# Holding the Edge of a STAS Domain: An Antibody Interface, Question by Question

The target is a STAS domain-containing protein from Marinagarivorans, shown here as a single chain that may be one domain of a longer protein. STAS domains are small folds found in bacterial regulatory proteins and in anion transporters.

Target sequence: MSQSVELELPENLTVAHVQALHEQLETLVDDKKNDSIIAHAKDVRRVDTAGLQLLLVAKEAAKERQISWVWDEPSDVLVGGARLLGMHTKLDIQ

Where does the antibody sit? The site gathers the flexible start of the chain (M1 to Q3), the strand that follows it (S4, V5, E6, E8), a neighboring strand (S36, I38, H40), the loop from D31 to D35, and a patch around K63, Q66 and S68. It mixes acidic residues, lysines and a few greasy spots, so no single chemistry can serve all of it.

The binder is an antibody Fv, a heavy-chain and a light-chain variable domain, numbered sequentially along each chain.

Starting design: VH: QVQLQQSGPELVRPGASVKISCKASGYTFTTYTINWVKQRPGQGLEWIGWIGPSRGFAKYNEKFKGKATLTVDKSSSTAFMQLSSLTSEDSAVYFCATNVDGDAEYWGQGTTVTVSS VL: DIVMTQAAFSNPVTLGTSASISCRSSKSLVERGGNARLYWYLQRPGQSPQLLIYRTSNRASGVPDRFSGSGSGTDFALRISRVEAEDVGVYYCGQSREMLATFGTGTKLELK

Co-folded model of the target and the binder:
């Protein structure tokens, strides 16, 4: 049966803060047991291009492995940043 | 060891509601989702939905939207499923299940719900 | 919805010989790449289902190596080498593509 894992996105999705998140995402995406990642995004308060690019790369890597990506309550800052940079369609975020 | 212990059998009248519990032990409850599965007598398995214990985020099979409501209580490591507006079609064994680190999947023992006039 | 099709009964087998159980999906279970989210379960009478195989070919923890899964796209199989008495029961395939899980109707393994 499908295994879903929960991912808590940090308040800061910025170049200064992405290394730990990058390592966490690699672990989740490389685990054959994971069928879905539930991205809890309510607390995201700051984003930059590096943070959004990390999410896009992770989401595409998950898609290549048939791991579903599910957004839970993405913050206005996250959605707004994605739209401003033209990444909202590829991230499938609204 | 990992265990999912479900509440006992329920005999209920049509139109009533019932709430089934699934108590988890032996692992970190908030890391893994709990799935719920229905099995009518002599029939196969139907997936109802899952719930993420961290924030109570749930996904449902469309067939069970409005019928089933999934909740969790983190303090007691317990997941719940409420079935509303019961009919004879809801008479079944209901299972909870979770997949835990180490490539293992654990199932509760099942809860029989009998809807009888 | 993705319909999973199984025959109701396997060909009867003799203890110690091999059995094979087939499962077919109404749509491909592979959208991009990776192993399809295809599962195999055994349910013995009066018991909860037991996961045998996840993602087409990976054995769950504690499952003997005489169980193996294979297939791709729409056609999948569970092979049981050296069938033992404890292997008797109903075998279900299941899938979870796009977070919508469905199960096959089950195949009963019978001994001669």
């Amino acid at each position: 049966m499908s295994q879903s894992v929960e991912l808590e996105l940090p308040e800061n999705l910025t170049v200064a803060h992405v290394q730990a998140l990058h390592e966490q995402l690699e672990t989740l995406v490389d685990d054959k047991k994971n069928d879905s990642i539930i991205a809890h995004a309510k607390d995201v308060r700051r984003v930059d291009t590096a943070g959004l690019q990390l999410l896009l790369v992770a989401k595409e890597a998950a898609k290549e492995r048939q791991i579903s990506w599910v957004w839970d309550e993405p913050s206005d800052v996250l959605v707004g940043g994605a739209r401003l940079l033209g990444m909202h369609t590829k991230l499938d975020i609204q | 060891q990992v265990q999912l212990q479900q509440s006992g059998p329920e005999l209920v009248r049509p139109g009533a509601s019932v709430k089934i519990s699934c108590k988890a032990s032996g692992y970190t409850f908030t890391t893994y989702t709990i799935n719920w599965v229905k099995q009518r007598p002599g029939q196969g398995l139907e997936w109802i939905g899952w719930i993420g214990p961290s924030r109570g985020f749930a996904k449902y099979n469309e067939k069970f939207k409005g019928k089933a409501t999934l909740t969790v209580d983190k303090s007691s490591s317990t997941a719940f499923m409420q079935l509303s507006s019961l009919t004879s079609e809801d008479s079944a064994v209901y299972f909870c299940a979770t997949n835990v680190d180490g490539d293992a999947e654990y199932w509760g023992q099942g809860t029989t719900v009998t809807v009888s006039s | 919805d993705i319909v999973m099709t199984q025959a109701a009964f396997s060909n009867p087998v003799t203890l110690g010989t091999s059995a094979s159980i087939s499962c077919r999906s109404s749509k491909s279970l592979v959208e991009r790449g990776g192993n399809a989210r295809l599962y195999w379960y055994l349910q013995r009478p009066g018991q909860s289902p037991q996961l045998l195989i996840y993602r087409t070919s990976n054995r769950a923890s504690g499952v003997p190596d005489r169980f193996s899964g294979s297939g791709s796209g729409t056609d999948f199989a569970l092979r049981i080498s050296r069938v033992e008495a404890e292997d008797v029961g109903v075998y279900y395939c299941g899938q979870s593509r796009e977070m919508l899980a469905t199960f096959g109707t089950g195949t009963k393994l019978e001994l001669k």

Every structure and every binding outcome discussed here is computed; none has been measured at the bench.

## The heavy-chain third loop, near M1 and D35

We begin with two changes, heavy-chain N99R and D101K. Are they worth making? N99 packs on the target's Q3, while D101 forms a salt bridge with its K33. Probably yes: a gain in binding is predicted, and both changes enter the current lead. R99 now forms a salt bridge with the target's D35, hydrogen-bonds to the backbone of M1 and K33, and packs on S2 and Q3. K101 barely meets K33. The likely reason is that the new charge pairing with D35 outweighs the one given up at K33, though the two changes are not separated.

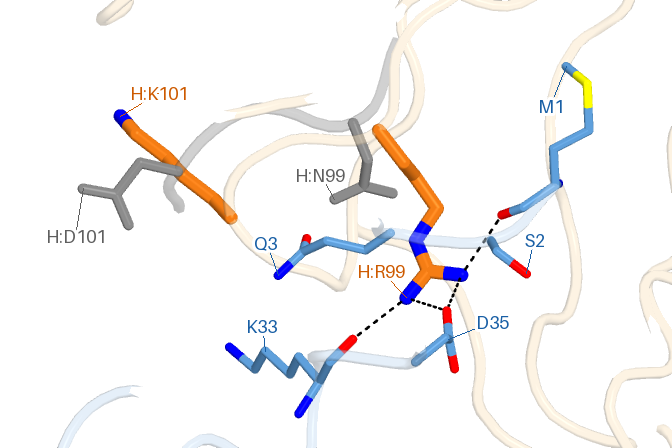
Close-up of heavy-chain N99R and D101K, with the old side chains in gray, the new ones in orange and the target's M1, S2, Q3, K33 and D35 in blue. Dashes in these pictures mark polar contacts in a single prediction; the text follows the consensus of the predictions, so the two can differ.

Now take that arginine away with heavy-chain R99A, and add light-chain G33Y. Does the binder attach better than before? R99 holds the contacts just described; light-chain G33 barely reaches the target's Q66. No, it is predicted to attach less well, and the current lead stays. A99 keeps only Q3, by packing and a backbone hydrogen bond, while light-chain Y33 packs on E64. Alanine has no charge to offer D35, which may explain the drop, but the tyrosine came along too.

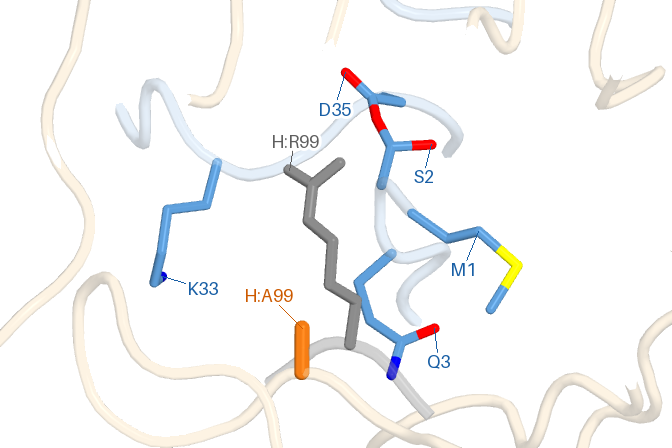
Close-up of heavy-chain R99A beside the target's M1, S2, Q3, K33 and D35.

## The first and second heavy-chain loops, along S4 to E8

Next come four changes at once: heavy-chain T31Q, Y32D and S54R, with light-chain R37K. Would this variant be preferred over the current lead? T31 pairs backbone to backbone with the target's E6, and Y32 packs on Q3 and V5. S54 hydrogen-bonds to E8 and, through its own backbone, to E6. Light-chain R37 bonds with S36, S68 and the backbone of D35 and Q66. No; neither is predicted to bind better, so the lead stays. Q31 has no steady contact, D32 hydrogen-bonds to Q3, R54 keeps E6 but not E8, and K37 keeps all but S36. Perhaps small losses and gains cancel; four changes together cannot tell us more.

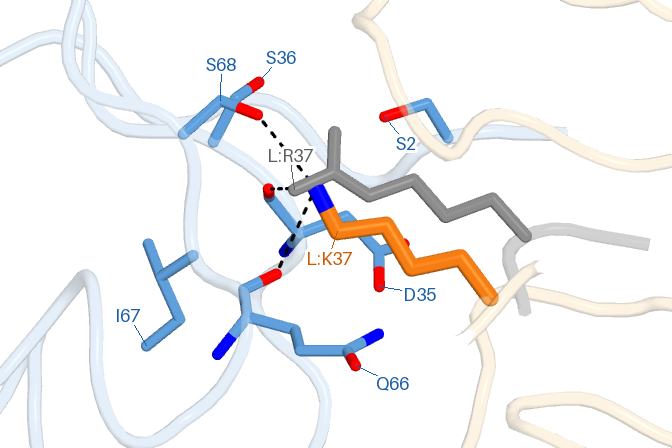
Close-up of light-chain R37K with the target's S2, D35, S36, Q66, I67 and S68.

What if heavy-chain Y32 becomes methionine, Y32M, together with G102M? Is this variant going to bind worse? Y32 packs on the target's Q3 and V5, and G102 gives a backbone hydrogen bond to Q3. Yes, much worse by prediction, and the lead is unchanged. M32 barely meets the target, and M102 packs only on K32. Lost contact fits the result, but Y32D also gave up the tyrosine's packing in a round with no predicted drop, so that loss may not be the whole story.

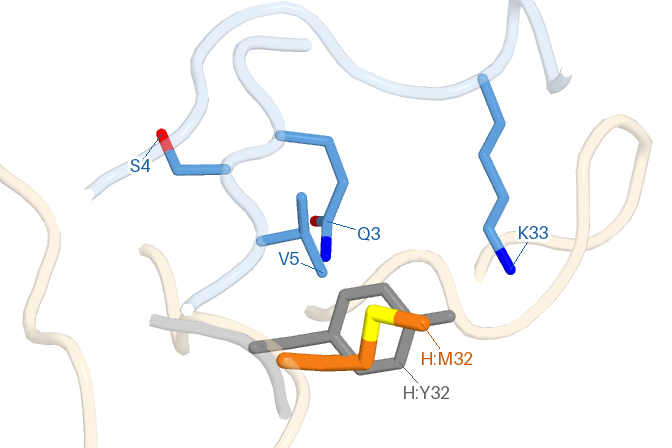
Close-up of heavy-chain Y32M with the target's Q3, S4, V5 and K33.

Suppose we try leucine at that same glycine, heavy-chain G102L, along with F57L. Worth it? F57 packs on the target's I38, V70 and D72; G102 still has its backbone bond to Q3. Probably yes: a gain is predicted, and both leucines join the current lead. L57 packs on H40 and D72, while L102 spreads over Q3, K32, K33, N34 and D35. A likely reason is the broad nonpolar surface that leucine adds where glycine has no side chain, though F57L may contribute as well.

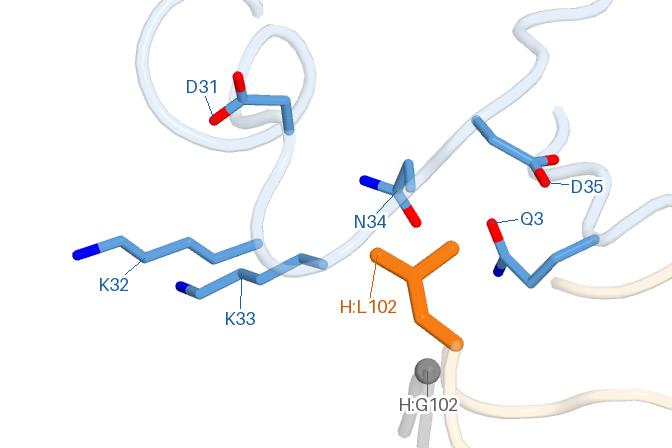
Close-up of heavy-chain G102L over the target's Q3, D31, K32, K33, N34 and D35.

Consider heavy-chain T31I with G52H. Does the binder now attach better? T31 pairs through its backbone with the target's E6, and G52 scarcely touches that residue. No; it is predicted to attach far less well, and the lead stands. I31 loses the pairing, H52 packs on S4, E6 and I38, and the whole binder shifts on the target. Histidine is much bulkier than glycine, so crowding may force the shift, but T31I cannot be excluded as a cause.

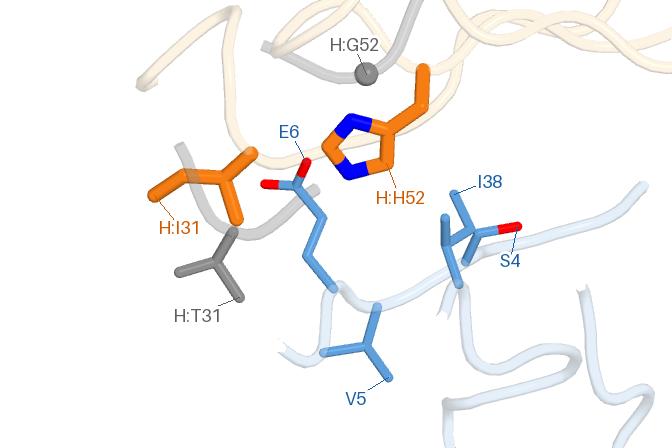
Close-up of heavy-chain T31I and G52H with the target's S4, V5, E6 and I38.

How large a side chain fits at heavy-chain position 33? Take T33Y, paired with light-chain E31T: would it be preferred over the current lead? T33 packs on the target's S4 and pairs with it backbone to backbone; light-chain E31 has no steady contact. No, the current lead is predicted to bind far better, and it stays. The modelled complex is too uncertain for its new contacts to be read. Tyrosine is much larger than threonine and may not fit here, though that remains a guess.

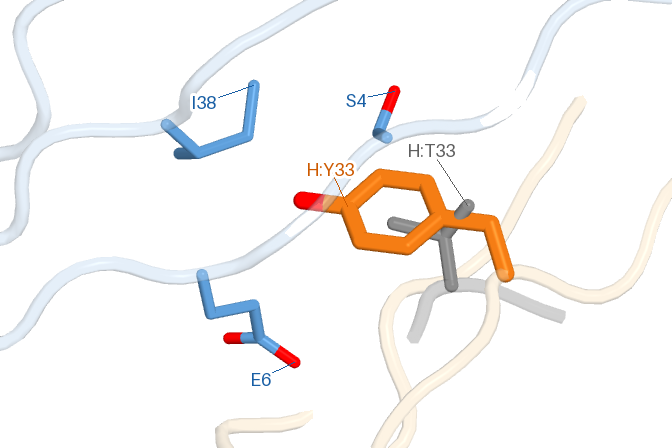
Close-up of heavy-chain T33Y with the target's S4, E6 and I38.

Then try something between those sizes: heavy-chain T33I, with T31K beside it. Is this variant going to bind worse? T33 holds S4 as before, and T31 pairs with E6. No, better, according to the prediction, and both changes are carried forward. I33 packs on S2, Q3 and S4 and keeps its backbone pairing; K31 packs on V5 and keeps its own. The likely reason is added packing without loss of the backbone bonds, with the credit shared between the two.

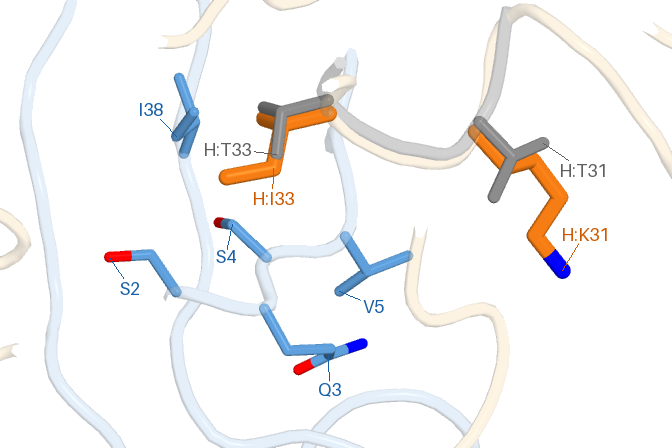
Close-up of heavy-chain T31K and T33I with the target's S2, Q3, S4, V5 and I38.

The target shows two glutamates here, so why not offer them an arginine? Heavy-chain S54R comes with light-chain N35P. Worth it? S54 hydrogen-bonds to E8, and packs on E6 while bonding to it through its backbone; light-chain N35 barely touches Q66. Probably not: binding is predicted to fall sharply, and the lead stays. R54 does gain a salt bridge with E8, but its backbone bond to E6 goes, and I33 loses its packing on S2 and Q3. The new charge pair may not repay those losses, and P35, which still barely touches Q66, may also matter.

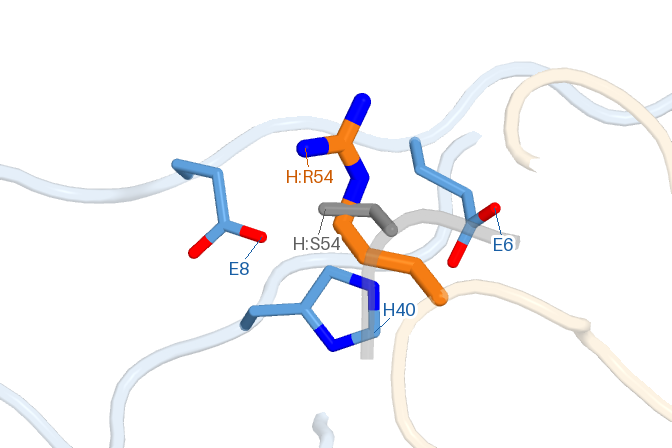
Close-up of heavy-chain S54R with the target's E6, E8 and H40.

## The K32 to D35 loop and the light-chain side

Isoleucine and leucine are the same size; are they interchangeable? Heavy-chain L102I arrives with S54R again. Does the binder attach better? L102 packs on the target's Q3, K32, K33, N34 and D35, and S54 has its bonds to E6 and E8. No, far less well by prediction, and the lead is kept. I102 packs only on K33 and D35, though it pairs with K33 through its backbone. R54 packs on E6, E8 and H40. Narrower nonpolar coverage at 102 may be to blame, but S54R shares the suspicion.

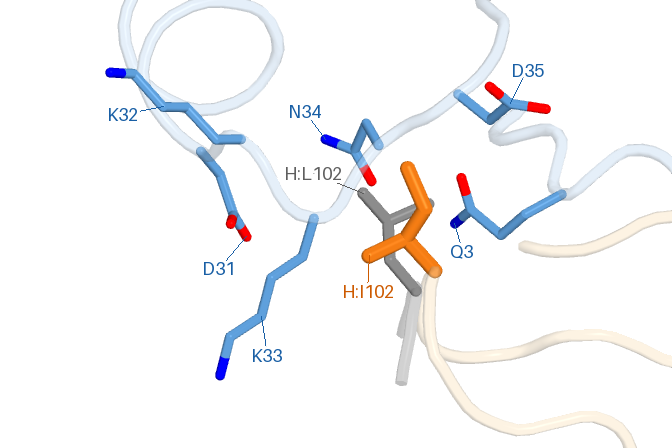
Close-up of heavy-chain L102I with the target's Q3, D31, K32, K33, N34 and D35.

What about a polar side chain in that place? Heavy-chain L102Q is joined by light-chain M99L: would the pair be preferred? L102 has the broad packing just described, and light-chain M99 packs on the target's S2, S4 and S36. No, the current lead is predicted to bind far better. Q102 hydrogen-bonds to D35 but packs only on K32 and K33, and L99 keeps S36 alone. One polar bond may be poor exchange for leucine's nonpolar contact, yet the light-chain loss could count too.

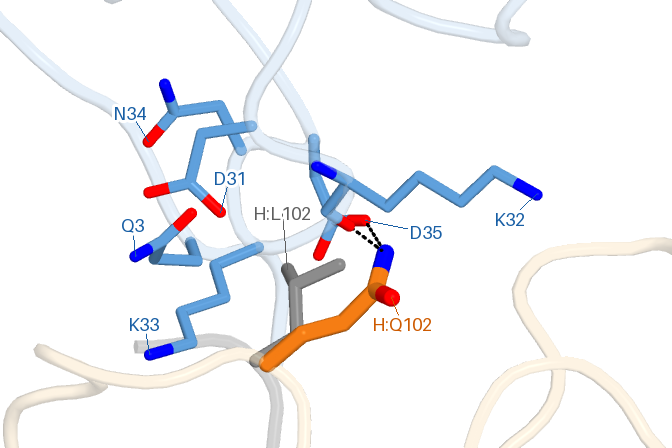
Close-up of heavy-chain L102Q with the target's Q3, D31, K32, K33, N34 and D35.

Now heavy-chain N35I and S54E. Is this variant going to bind worse? N35 packs on the target's M1 and hydrogen-bonds to the backbone of S2; S54 holds E6 and E8. Yes, much worse by prediction, and the lead remains. The new placement is too uncertain to give trustworthy contacts. A likely reason is charge: E54 would bring a negative group toward two glutamates. N35I may do harm of its own.

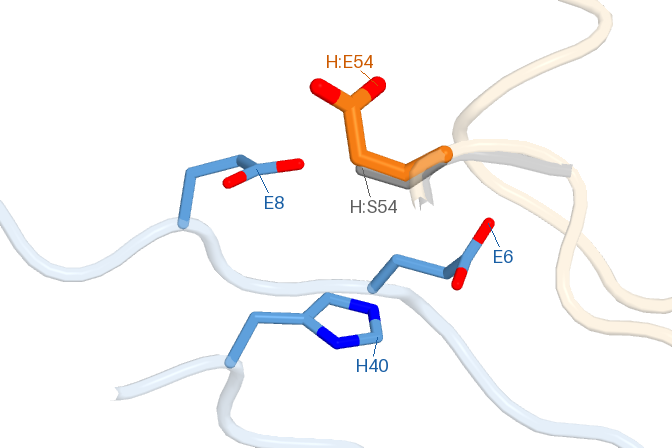
Close-up of heavy-chain S54E, laid onto the earlier design's pose, with the target's E6, E8 and H40.

Four changes follow: heavy-chain V100I and K101S, light-chain G33Y and A101S. Worth it? There is little to lose, since K101 barely touches K33 and the other three have no steady contact. Probably yes: a gain is predicted, and all four join the current lead. Light-chain S101 hydrogen-bonds to S2, including its backbone, and light-chain Y33 packs on K63 and Q66. Heavy-chain I100 and S101 touch the lysine loop only lightly. New polar contact at S2 may help, but the round does not isolate it, and G33Y also appeared in a round predicted to be worse.

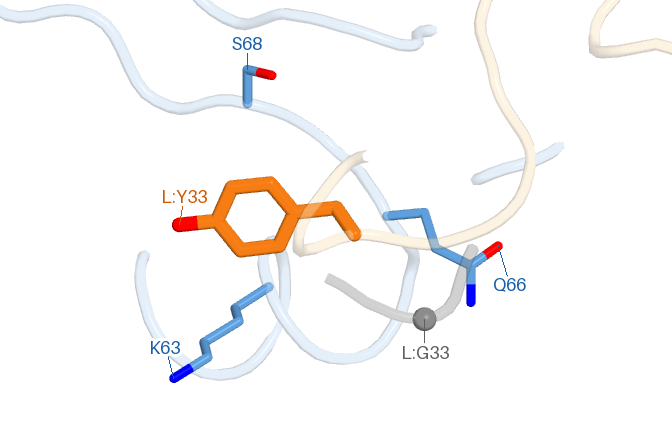
Close-up of light-chain G33Y, with the old binder laid onto the new pose, near the target's K63, Q66 and S68.

Does a tyrosine need its hydroxyl? Take light-chain Y39F with G34Q. Does the binder attach better than before? Y39 packs on the target's M1 and hydrogen-bonds to its backbone; G34 barely touches Q66. No, about as before by prediction, so the lead stays. F39 still packs on M1 without the hydrogen bond, and Q34 now packs on Q66. The small gain may offset the small loss.

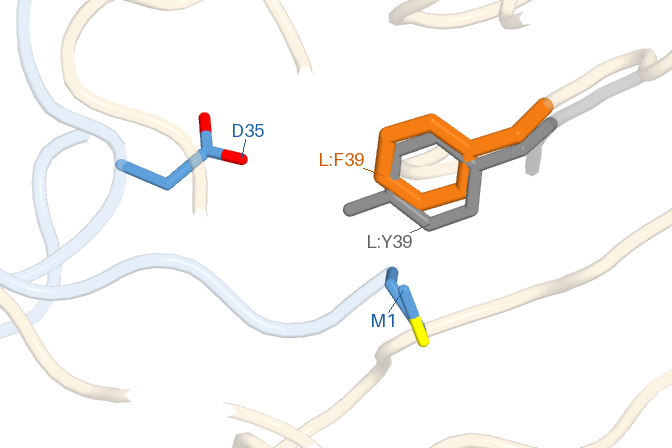
Close-up of light-chain Y39F with the target's M1 and D35.

Return to two familiar positions together, heavy-chain S54R and R99A. Would this variant be preferred? S54 bonds with E6 and E8; R99 has its salt bridge with D35, a hydrogen bond to the backbone of M1, and packing on Q3. No, the current lead is predicted to bind better. R54 keeps its backbone bond to E6 and packs on E6, E8 and H40, but A99 retains only Q3. The missing charge pair with D35 is a likely cause, with S54R a possible partner.

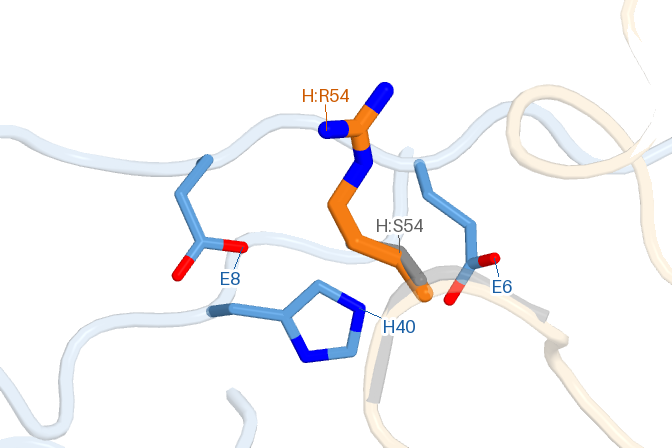
Close-up of heavy-chain S54R with the target's E6, E8 and H40.

Would any positive charge do at 99? Heavy-chain R99K comes with N35R. Is this variant going to bind worse? R99 holds D35, M1 and Q3; N35 packs on M1 and bonds to the backbone of S2. Yes, much worse by prediction, and the lead stays. Again the modelled placement is too uncertain to read. Lysine keeps the charge, so charge loss is not the explanation; the much larger arginine at 35 may crowd the site, but the pair is not separated.

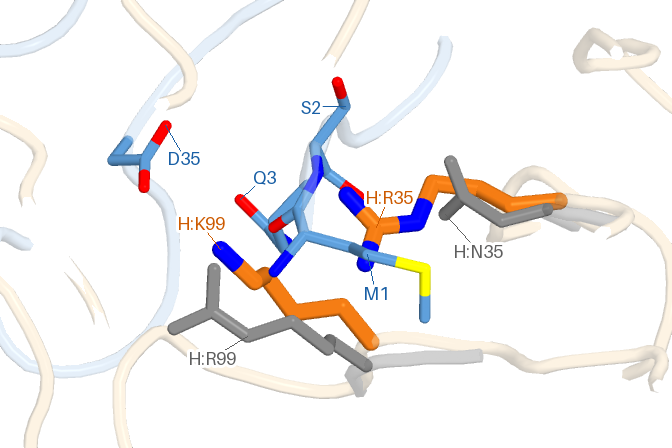
Close-up of heavy-chain N35R and R99K, laid onto the earlier design's pose, with the target's M1, S2, Q3 and D35.

The overall best is therefore the lead formed when light-chain Y33 and S101 came in, and it is predicted to bind far better than the starting design.

Final design: VH: QVQLQQSGPELVRPGASVKISCKASGYTFTKYIINWVKQRPGQGLEWIGWIGPSRGLAKYNEKFKGKATLTVDKSSSTAFMQLSSLTSEDSAVYFCATRISLDAEYWGQGTTVTVSS VL: DIVMTQAAFSNPVTLGTSASISCRSSKSLVERYGNARLYWYLQRPGQSPQLLIYRTSNRASGVPDRFSGSGSGTDFALRISRVEAEDVGVYYCGQSREMLSTFGTGTKLELK

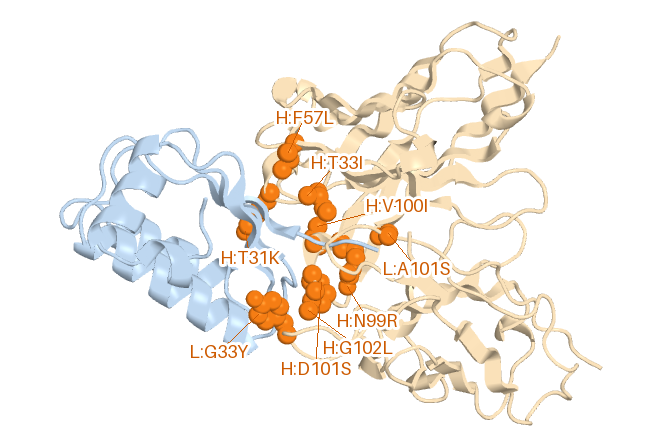
The whole final complex, with the target in pale blue, the binder in pale orange and the side chains that differ from the start as orange spheres.

## What this target wants from a binder

What do the predictions favor? Near D35, they favor arginine at heavy-chain 99, which also reaches M1 and Q3. Both rounds with alanine there fall, and so does the one with lysine, though always in company. Over the K32 to D35 loop, they favor leucine at heavy-chain 102; methionine, isoleucine and glutamine all sit in rounds that fall far.

Along the S2 to E6 edge, heavy-chain 33 suits a mid-sized nonpolar residue such as isoleucine, while tyrosine looks too large. Lysine at 31 works beside it, keeping the backbone pairing with E6. Small polar residues seem best at 35 and 54: asparagine for M1 and S2, serine for E6 and E8. Arginine at 54 never brings a predicted gain, despite the glutamates, and glutamate there is a poor bet. Glycine at 52 is best left alone. Heavy-chain R55, never changed, pairs with E8 and D43 and deserves keeping.

On the light-chain side, an aromatic at 39 covers M1, with or without its hydroxyl. Serine at 101 offers S2 a polar partner, and R37 serves D35, Q66 and S68, though lysine there belongs to a round that comes out level. Tyrosine at 33 has a mixed history.

Avoid, then, bulk in tight places, negative charge facing E6 and E8, and trading broad packing for a single new bond. Because every round combines changes, these are leanings to test one at a time.